# Side-chain swaps in a minibinder against a Vibrio antitoxin domain

The surface covered by the binder was mostly helical, mixing hydrophobic patches with polar and charged side chains, and bordered by loops. It belongs to a Vibrio antitoxin Xre/MbcA/ParS toxin-binding domain-containing protein.

Target: MSNPASETSLKGLKTSLEILKRWGINDSQALSILNISSAELEQLPSSKVSSEQLVRTSCILNIHAALRTLFNNQSNVYGFMTMQNHSSFFEGRTPLSFIASGELDALEQVAEHLTALSIGN

The 78-residue minibinder had two helices joined by a long loop.

Starting binder: MSAREAFLIAIQINIYMFEEFEKTDGSSSGDPPPNPDLPFEEPLTPEQRKRREIRKRLLRIASRLFRRNAPATLSDLN

A model of the two together, with the target as the first chain:
Amino acid sequence: MSNPASETSLKGLKTSLEILKRWGINDSQALSILNISSAELEQLPSSKVSSEQLVRTSCILNIHAALRTLFNNQSNVYGFMTMQNHSSFFEGRTPLSFIASGELDALEQVAEHLTALSIGN
Amino acid sequence: MSAREAFLIAIQINIYMFEEFEKTDGSSSGDPPPNPDLPFEEPLTPEQRKRREIRKRLLRIASRLFRRNAPATLSDLN
Repeated sequence: MSNPASETSLKGLKTSLEILKRWGINDSQALSILNISSAELEQLPSSKVSSEQLVRTSCILNIHAALRTLFNNQSNVYGFMTMQNHSSFFEGRTPLSFIASGELDALEQVAEHLTALSIGN
Repeated sequence: MSAREAFLIAIQINIYMFEEFEKTDGSSSGDPPPNPDLPFEEPLTPEQRKRREIRKRLLRIASRLFRRNAPATLSDLN
């Protein structure tokens, strides 16, 4: 049968890699955040995007969507994650440093925090 | 709807938002964010405000789909 699910998963993963690049993350660290090796990436779509890779992909895409909702300016959408943030949530760290650990909870918490900011105004 | 299907819908929405944004020619100007601690929006035109409201609705849908299905269903996403 058709594989629209596979095509969406792959496109989401590649879009997430592009977003991470736009945030200023080098390729090897971007792969680490998404829990995928370059060998695995080259073998897609013949290998599947794993459940963990898909969840991580969804978090990155959600963070970008929140930033796109917060900001109309490309410099803000792509600069926010790498600037020190002194709000009570980020406490002087960059938002990217929170997700660089690769912890799923950290990815989800950043996505949720930024979503709340975006929807609230 | 399965957890996998929900994640895929959230992914599709957010890919759409990325691609739509990439079509706007802002060209990477390098301007720093105006307020990295708290979001600041320059006044929007009425049309930009309408588009932002659409983006908020899409974001709410995608986030709900992600939130409901992420860590509780990792084994279901195999």

Every structure here was predicted, and every binding verdict was calculated from those structures, not measured. Each variant was built on and compared with the current lead, initially the starting binder. All swaps were in the binder.

## Pro36Tyr and Arg52Tyr

Loop residue Pro36 made a backbone hydrogen bond to target Asn85, while Arg52 in helix 2 grazed target Thr69 and Asn121. Computed binding went down. Tyr36 kept the bond and reached target Phe71, Phe80 and Met83, and Tyr52 met target Thr69. This added packing did not explain the decline.

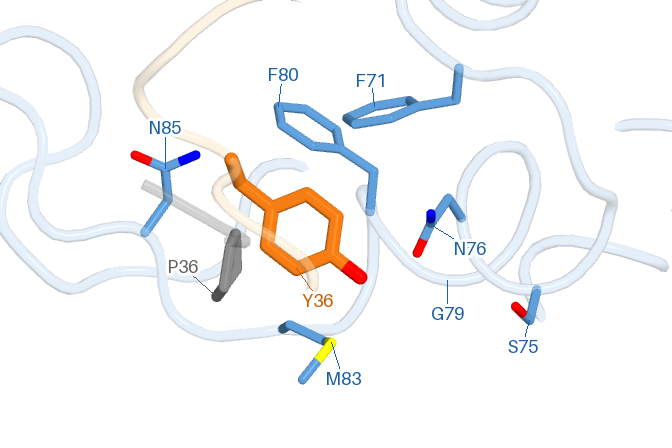
Pro36Tyr (old side chain gray, new orange) beside target Phe71, Phe80, Met83 and Asn85 (blue). The close-ups each come from a single predicted structure, whose polar contacts are dashed; a bond that most other predictions lack is treated as absent in the text.

## Pro33Thr and Glu41Phe

In the loop, Pro33 brushed target Ser75 and Asn76, and Glu41 rested on target Phe71. The calculation rated the variant about equal. Neither replacement held a steady contact, so an aromatic ring near another did not guarantee packing.

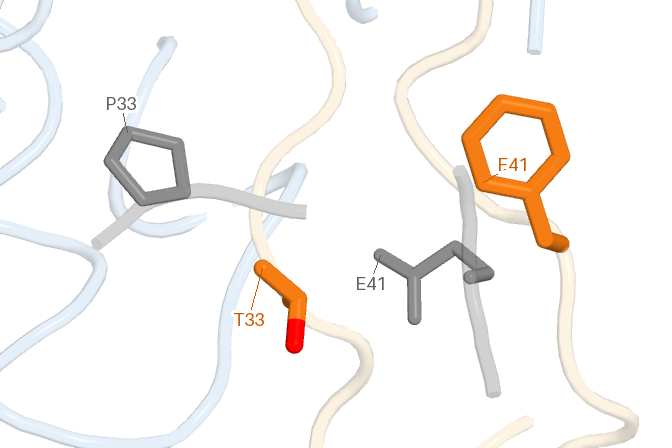
Glu41Phe and Pro33Thr, with the old binder overlaid on the new pose and no target residue near enough to draw.

## Gln12Met, Ile15Val, Phe40Leu and Leu74Ala

In helix 1, Gln12 touched target Thr8, and Ile15 covered target Lys11 and Gly12. Loop Phe40 and helix 2 Leu74 made only glancing contacts. This variant was a poorer predicted binder. Met12 kept its partner, Val15 met target Lys11, Thr15 and Leu61, Leu40 stayed marginal and Ala74 lost contact. Smaller side chains may have loosened the fit.

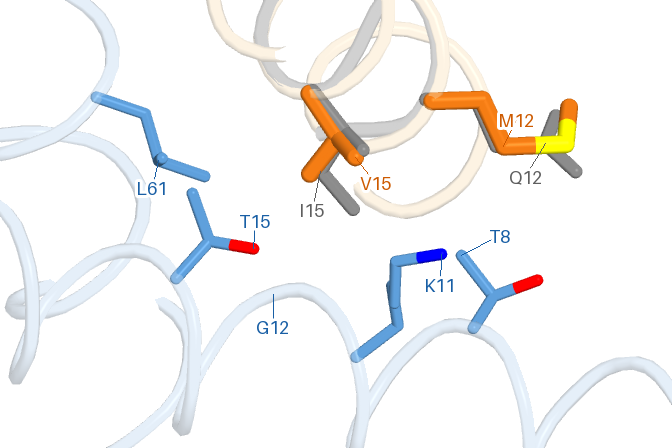
Ile15Val and Gln12Met with target Thr8, Lys11, Gly12, Thr15 and Leu61.

## Asn14Phe and Arg55His

Asn14 in helix 1 lay against target Leu61 and Ala65. Arg55 in helix 2 hydrogen-bonded to the backbone of target Arg68, bringing two positive charges close. The variant outperformed in silico and became the current lead. Phe14 covered target Leu61, Asn62 and Ala65, while His55 touched target Arg68 and Thr69. The ring probably suited that largely nonpolar patch, and histidine may have eased repulsion, but neither swap was tested alone.

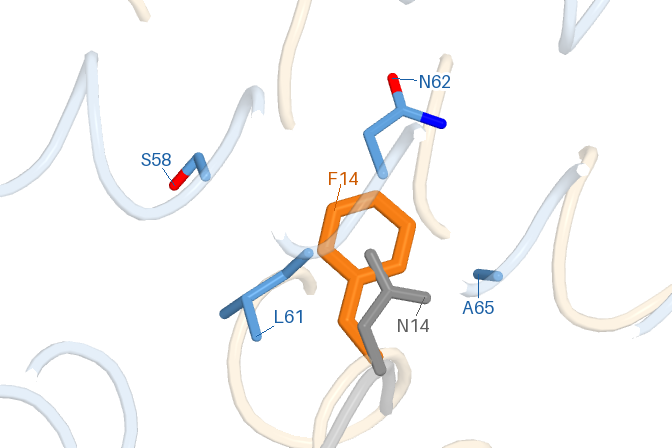
Asn14Phe among target Ser58, Leu61, Asn62 and Ala65.

## Pro34Ala and Phe66His

Loop Pro34 contacted target Asn76 and Met83; Phe66 in helix 2 sat on target Ser58, Cys59 and Asn62. The calculation favored the pair, and both were carried forward. Ala34 had no steady partner, but His66 packed against target Ser58 and Cys59 and hydrogen-bonded to Ser58 and Glu108. A ring with polar nitrogens plausibly matched this partly polar site better.

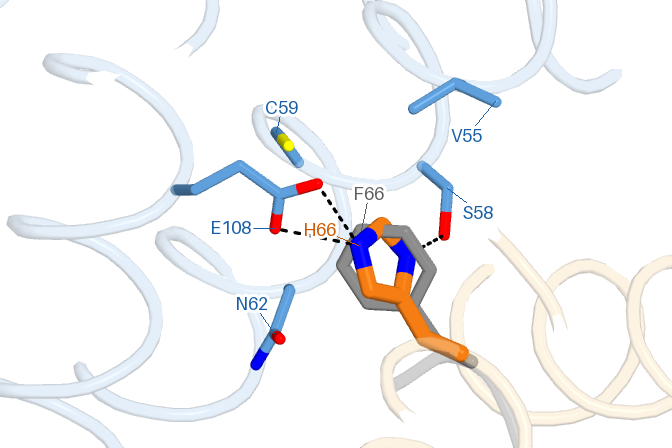
Phe66His near target Ser58, Cys59, Asn62 and Glu108.

## Phe18Thr, Phe21Ala, Phe40Leu and Ser63Leu

On helix 1, Phe18 contacted target Thr15, Ile19 and His64, and Phe21 spanned target Arg68, Gln74, Val77 and Tyr78. Phe40 and helix 2 Ser63 scarcely reached the target. Computed binding fell sharply. Thr18 retained only target His64 and Ala21 only target Arg68, while Leu63 met target Thr115. Losing two broadly packed rings was the likeliest cause, though four swaps came together.

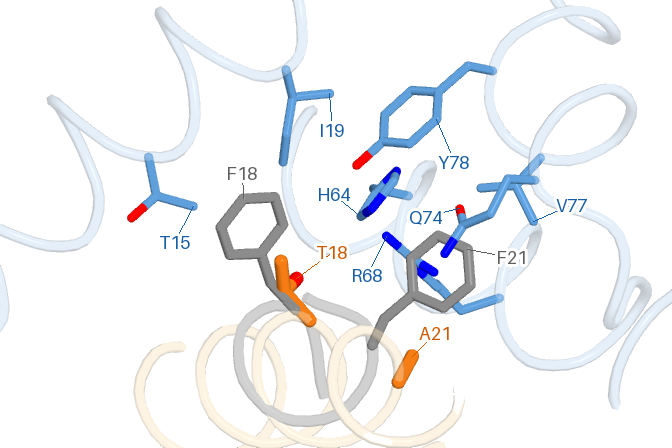
Phe21Ala and Phe18Thr facing target Thr15, Ile19, His64, Arg68, Val77 and Tyr78.

## Ser29Lys and Arg60Ala

Loop Ser29 skimmed target Asn73, Gln74 and Ser75, and Arg60 in helix 2 leaned on target Ile119. Predicted binding hardly moved. Lys29 found no lasting partner and Ala60 only grazed that isoleucine, suggesting that the arginine's packing was dispensable.

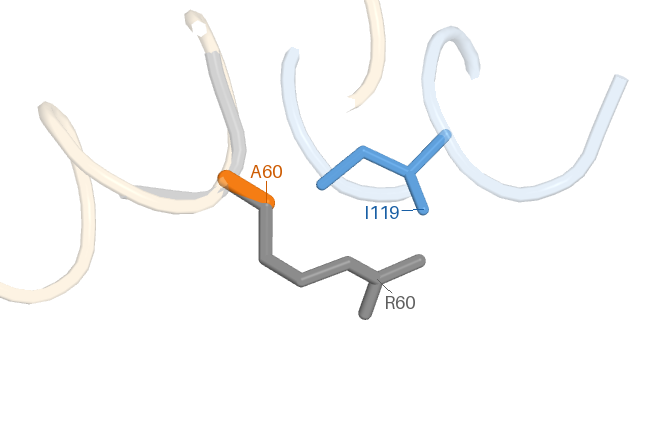
Arg60Ala beside target Ile119.

## Gly30Gln and Asp37Thr

Within the loop, Gly30 brushed target Ser75, and Asp37 hydrogen-bonded to the backbone of target His86. The model saw little difference. Gln30 made no steady contact and Thr37 lost the bond, which apparently contributed little.

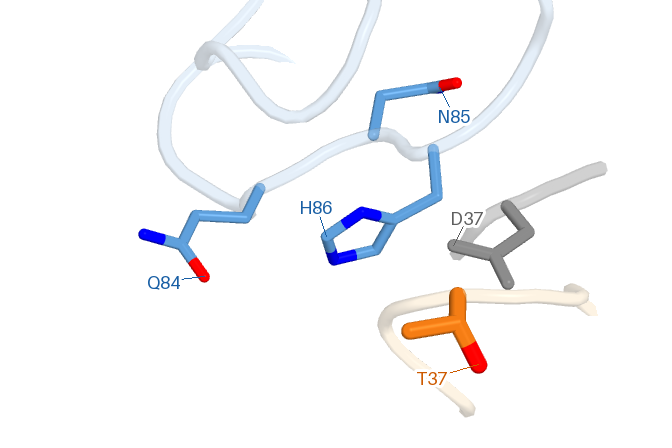
Asp37Thr near target Gln84, Asn85 and His86.

## Phe7Ile and Phe21Tyr

Phe7 in helix 1 covered target Leu54, Val55 and Ser58, while Phe21 occupied the site around target Val77 and Tyr78. In silico, the variant roughly tied. Ile7 kept only target Leu54; Tyr21 preserved its predecessor's contacts and added target His64. Either both swaps were tolerated or their effects canceled.

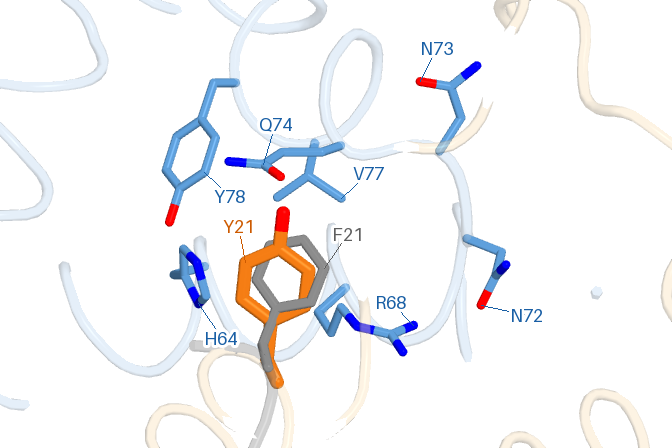
Phe21Tyr among target His64, Arg68, Gln74, Val77 and Tyr78.

## Glu22Arg and Gly30Lys

Glu22 in helix 1 formed a salt bridge with target Arg22, and Gly30 grazed target Ser75. Computed binding stayed about level. The new arginine bridged to target Glu18 instead, perhaps offsetting repulsion from target Arg22. Lys30 had no steady partner.

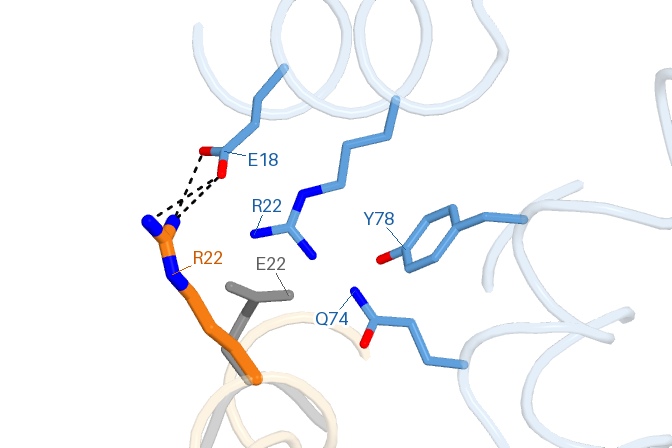
Glu22Arg with target Glu18, Arg22, Gln74 and Tyr78.

## Arg4Leu and Phe14Tyr

Arg4, early in helix 1, hydrogen-bonded to target Ser51; Phe14 covered target Leu61, Asn62 and Ala65. By the model, the variant was about as likely to bind. Leu4 lost its bond, while Tyr14 kept the packing and gained a hydrogen bond to target Asn62, possibly an even trade.

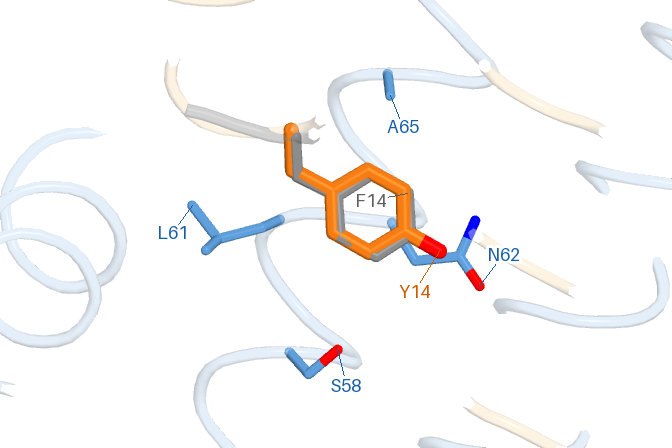
Phe14Tyr against target Ser58, Leu61, Asn62 and Ala65.

## Pro33Phe, Asp37His, Arg60Ala and Thr73Val

Pro33 touched target Asn76, Asp37 bonded to target His86, and Arg60 met target Ile119. Thr73, late in helix 2, contacted target Val55 and made a backbone hydrogen bond to target Ser51. This better predicted binder became the current lead.

Val73 kept both contacts and added packing on target Ser51, and Ala60 still reached target Ile119. Phe33 and His37 made little or no contact, but binder Glu41 and Leu44 gained contacts with target Asn73 and Asn72, respectively. A resettled loop or a snugger valine may have helped.

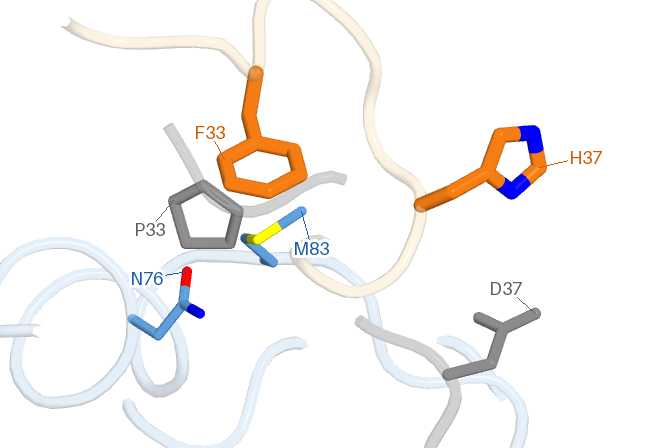
Asp37His and Pro33Phe near target Asn76 and Met83, with the old binder overlaid on the new pose.

## Ile15Ser, Glu20Gln, Arg52Met and Leu74Pro

Ile15 covered target Lys11 and Gly12, and Glu20 in helix 1 formed a salt bridge with target Arg68. Arg52 was peripheral, while Leu74 now nestled against target Glu52, Val55 and Leu104. The calculation strongly disfavored this variant. It could not be placed reliably, leaving its contacts unknown. Lost hydrophobic packing, a lost charge pair and a helix-breaking proline were all plausible causes.

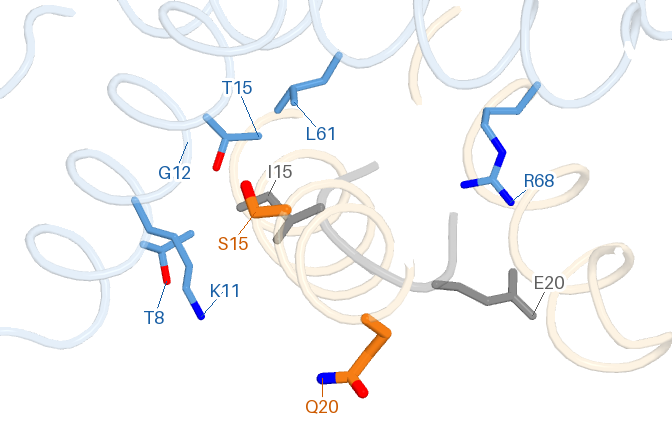
Ile15Ser and Glu20Gln with target Lys11, Gly12, Leu61 and Arg68.

## Phe7Trp and Asn78Thr

Phe7 lay across target Leu54, Val55 and Ser58, and the terminal Asn78 touched target Ser50. The pair underperformed in silico. Trp7 contacted target Ser51 and Val55, Thr78 lost contact, and binder Val73 lost its hold on target Ser51. The bulkier ring may have crowded that valine aside.

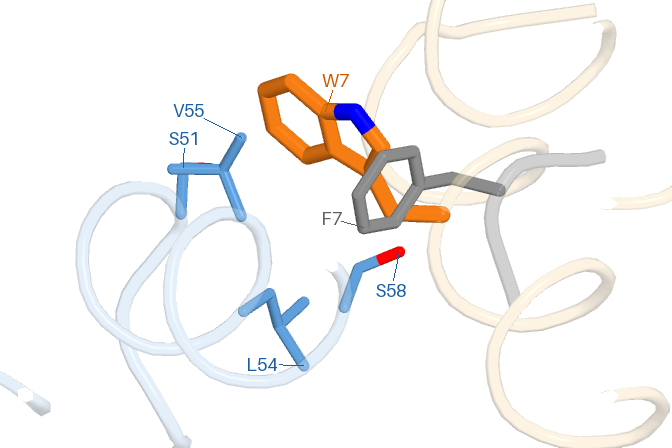
Phe7Trp beside target Ser51, Leu54, Val55 and Ser58.

## Glu22Leu, His37Asp, Phe40Leu and His55Arg

Glu22 paired with target Arg22, His37 grazed target Met83, Phe40's backbone bonded to target Asn76, and His55 touched target Thr69. Predicted binding was essentially unchanged. The first three replacements made little or no contact, while Arg55 regained its bond and its charge conflict with target Arg68. This hinted, without proof, that Phe14 had mattered more than His55 earlier.

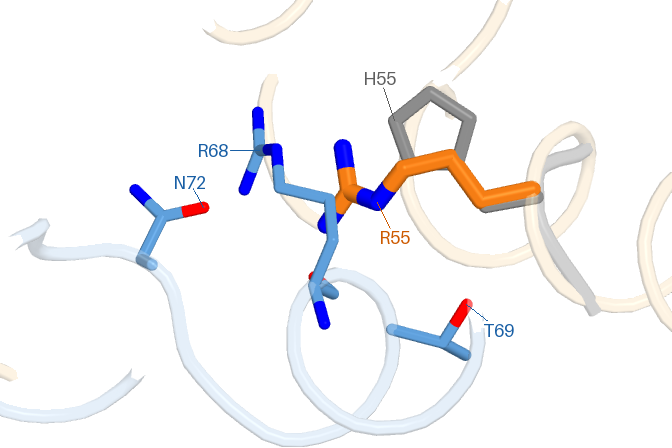
His55Arg near target Arg68, Thr69 and Asn72.

## Glu22Asp and Gly26Thr

Glu22 bridged to target Arg22, and loop Gly26 shared a backbone hydrogen bond with target Gln74. The calculation showed no clear preference. Asp22 kept the bridge and Thr26 bonded to the backbone of target Asn72, apparently a comparable arrangement.

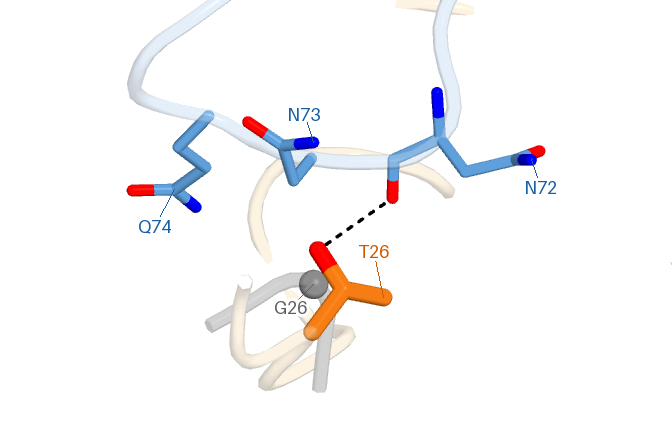
Gly26Thr beside target Asn72, Asn73 and Gln74.

## The final design and what the target wants

The best design carried Asn14Phe, Pro33Phe, Pro34Ala, Asp37His, Arg55His, Arg60Ala, Phe66His and Thr73Val. It was a far better predicted binder than the start, with a confidently modeled interface.

Final binder: MSAREAFLIAIQIFIYMFEEFEKTDGSSSGDPFANPHLPFEEPLTPEQRKRREIHKRLLAIASRLHRRNAPAVLSDLN

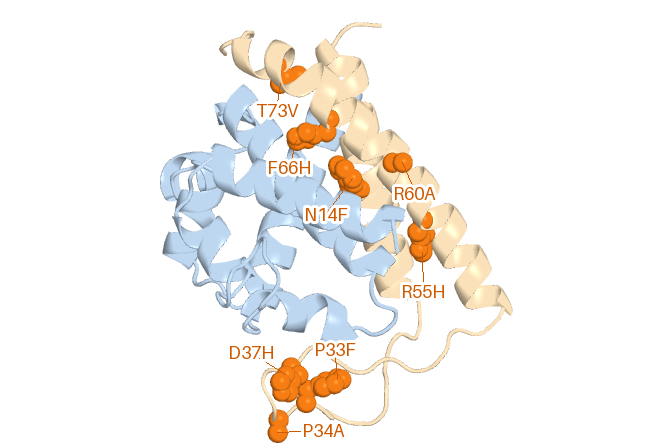
The final complex, with the target pale blue, the binder pale orange and side chains changed from the start as orange spheres.

The predictions favored a hydrophobic face on binder helix 1: phenylalanine or tyrosine at 14 and 21, phenylalanine at 18, isoleucine at 15, and phenylalanine or isoleucine at 7. On helix 2, they favored histidine at 66, facing target Ser58 and Glu108, with valine at 73 and leucine at 74 against target Val55. The charge at binder position 22 and many loop side chains seemed to matter little.

Because swaps came in groups, these preferences remain inferences. The calculations argued against shrinking binder residues 15, 18, 21 or 74, placing proline in helix 2, enlarging 7 to tryptophan, or introducing tyrosines at 36 and 52 together.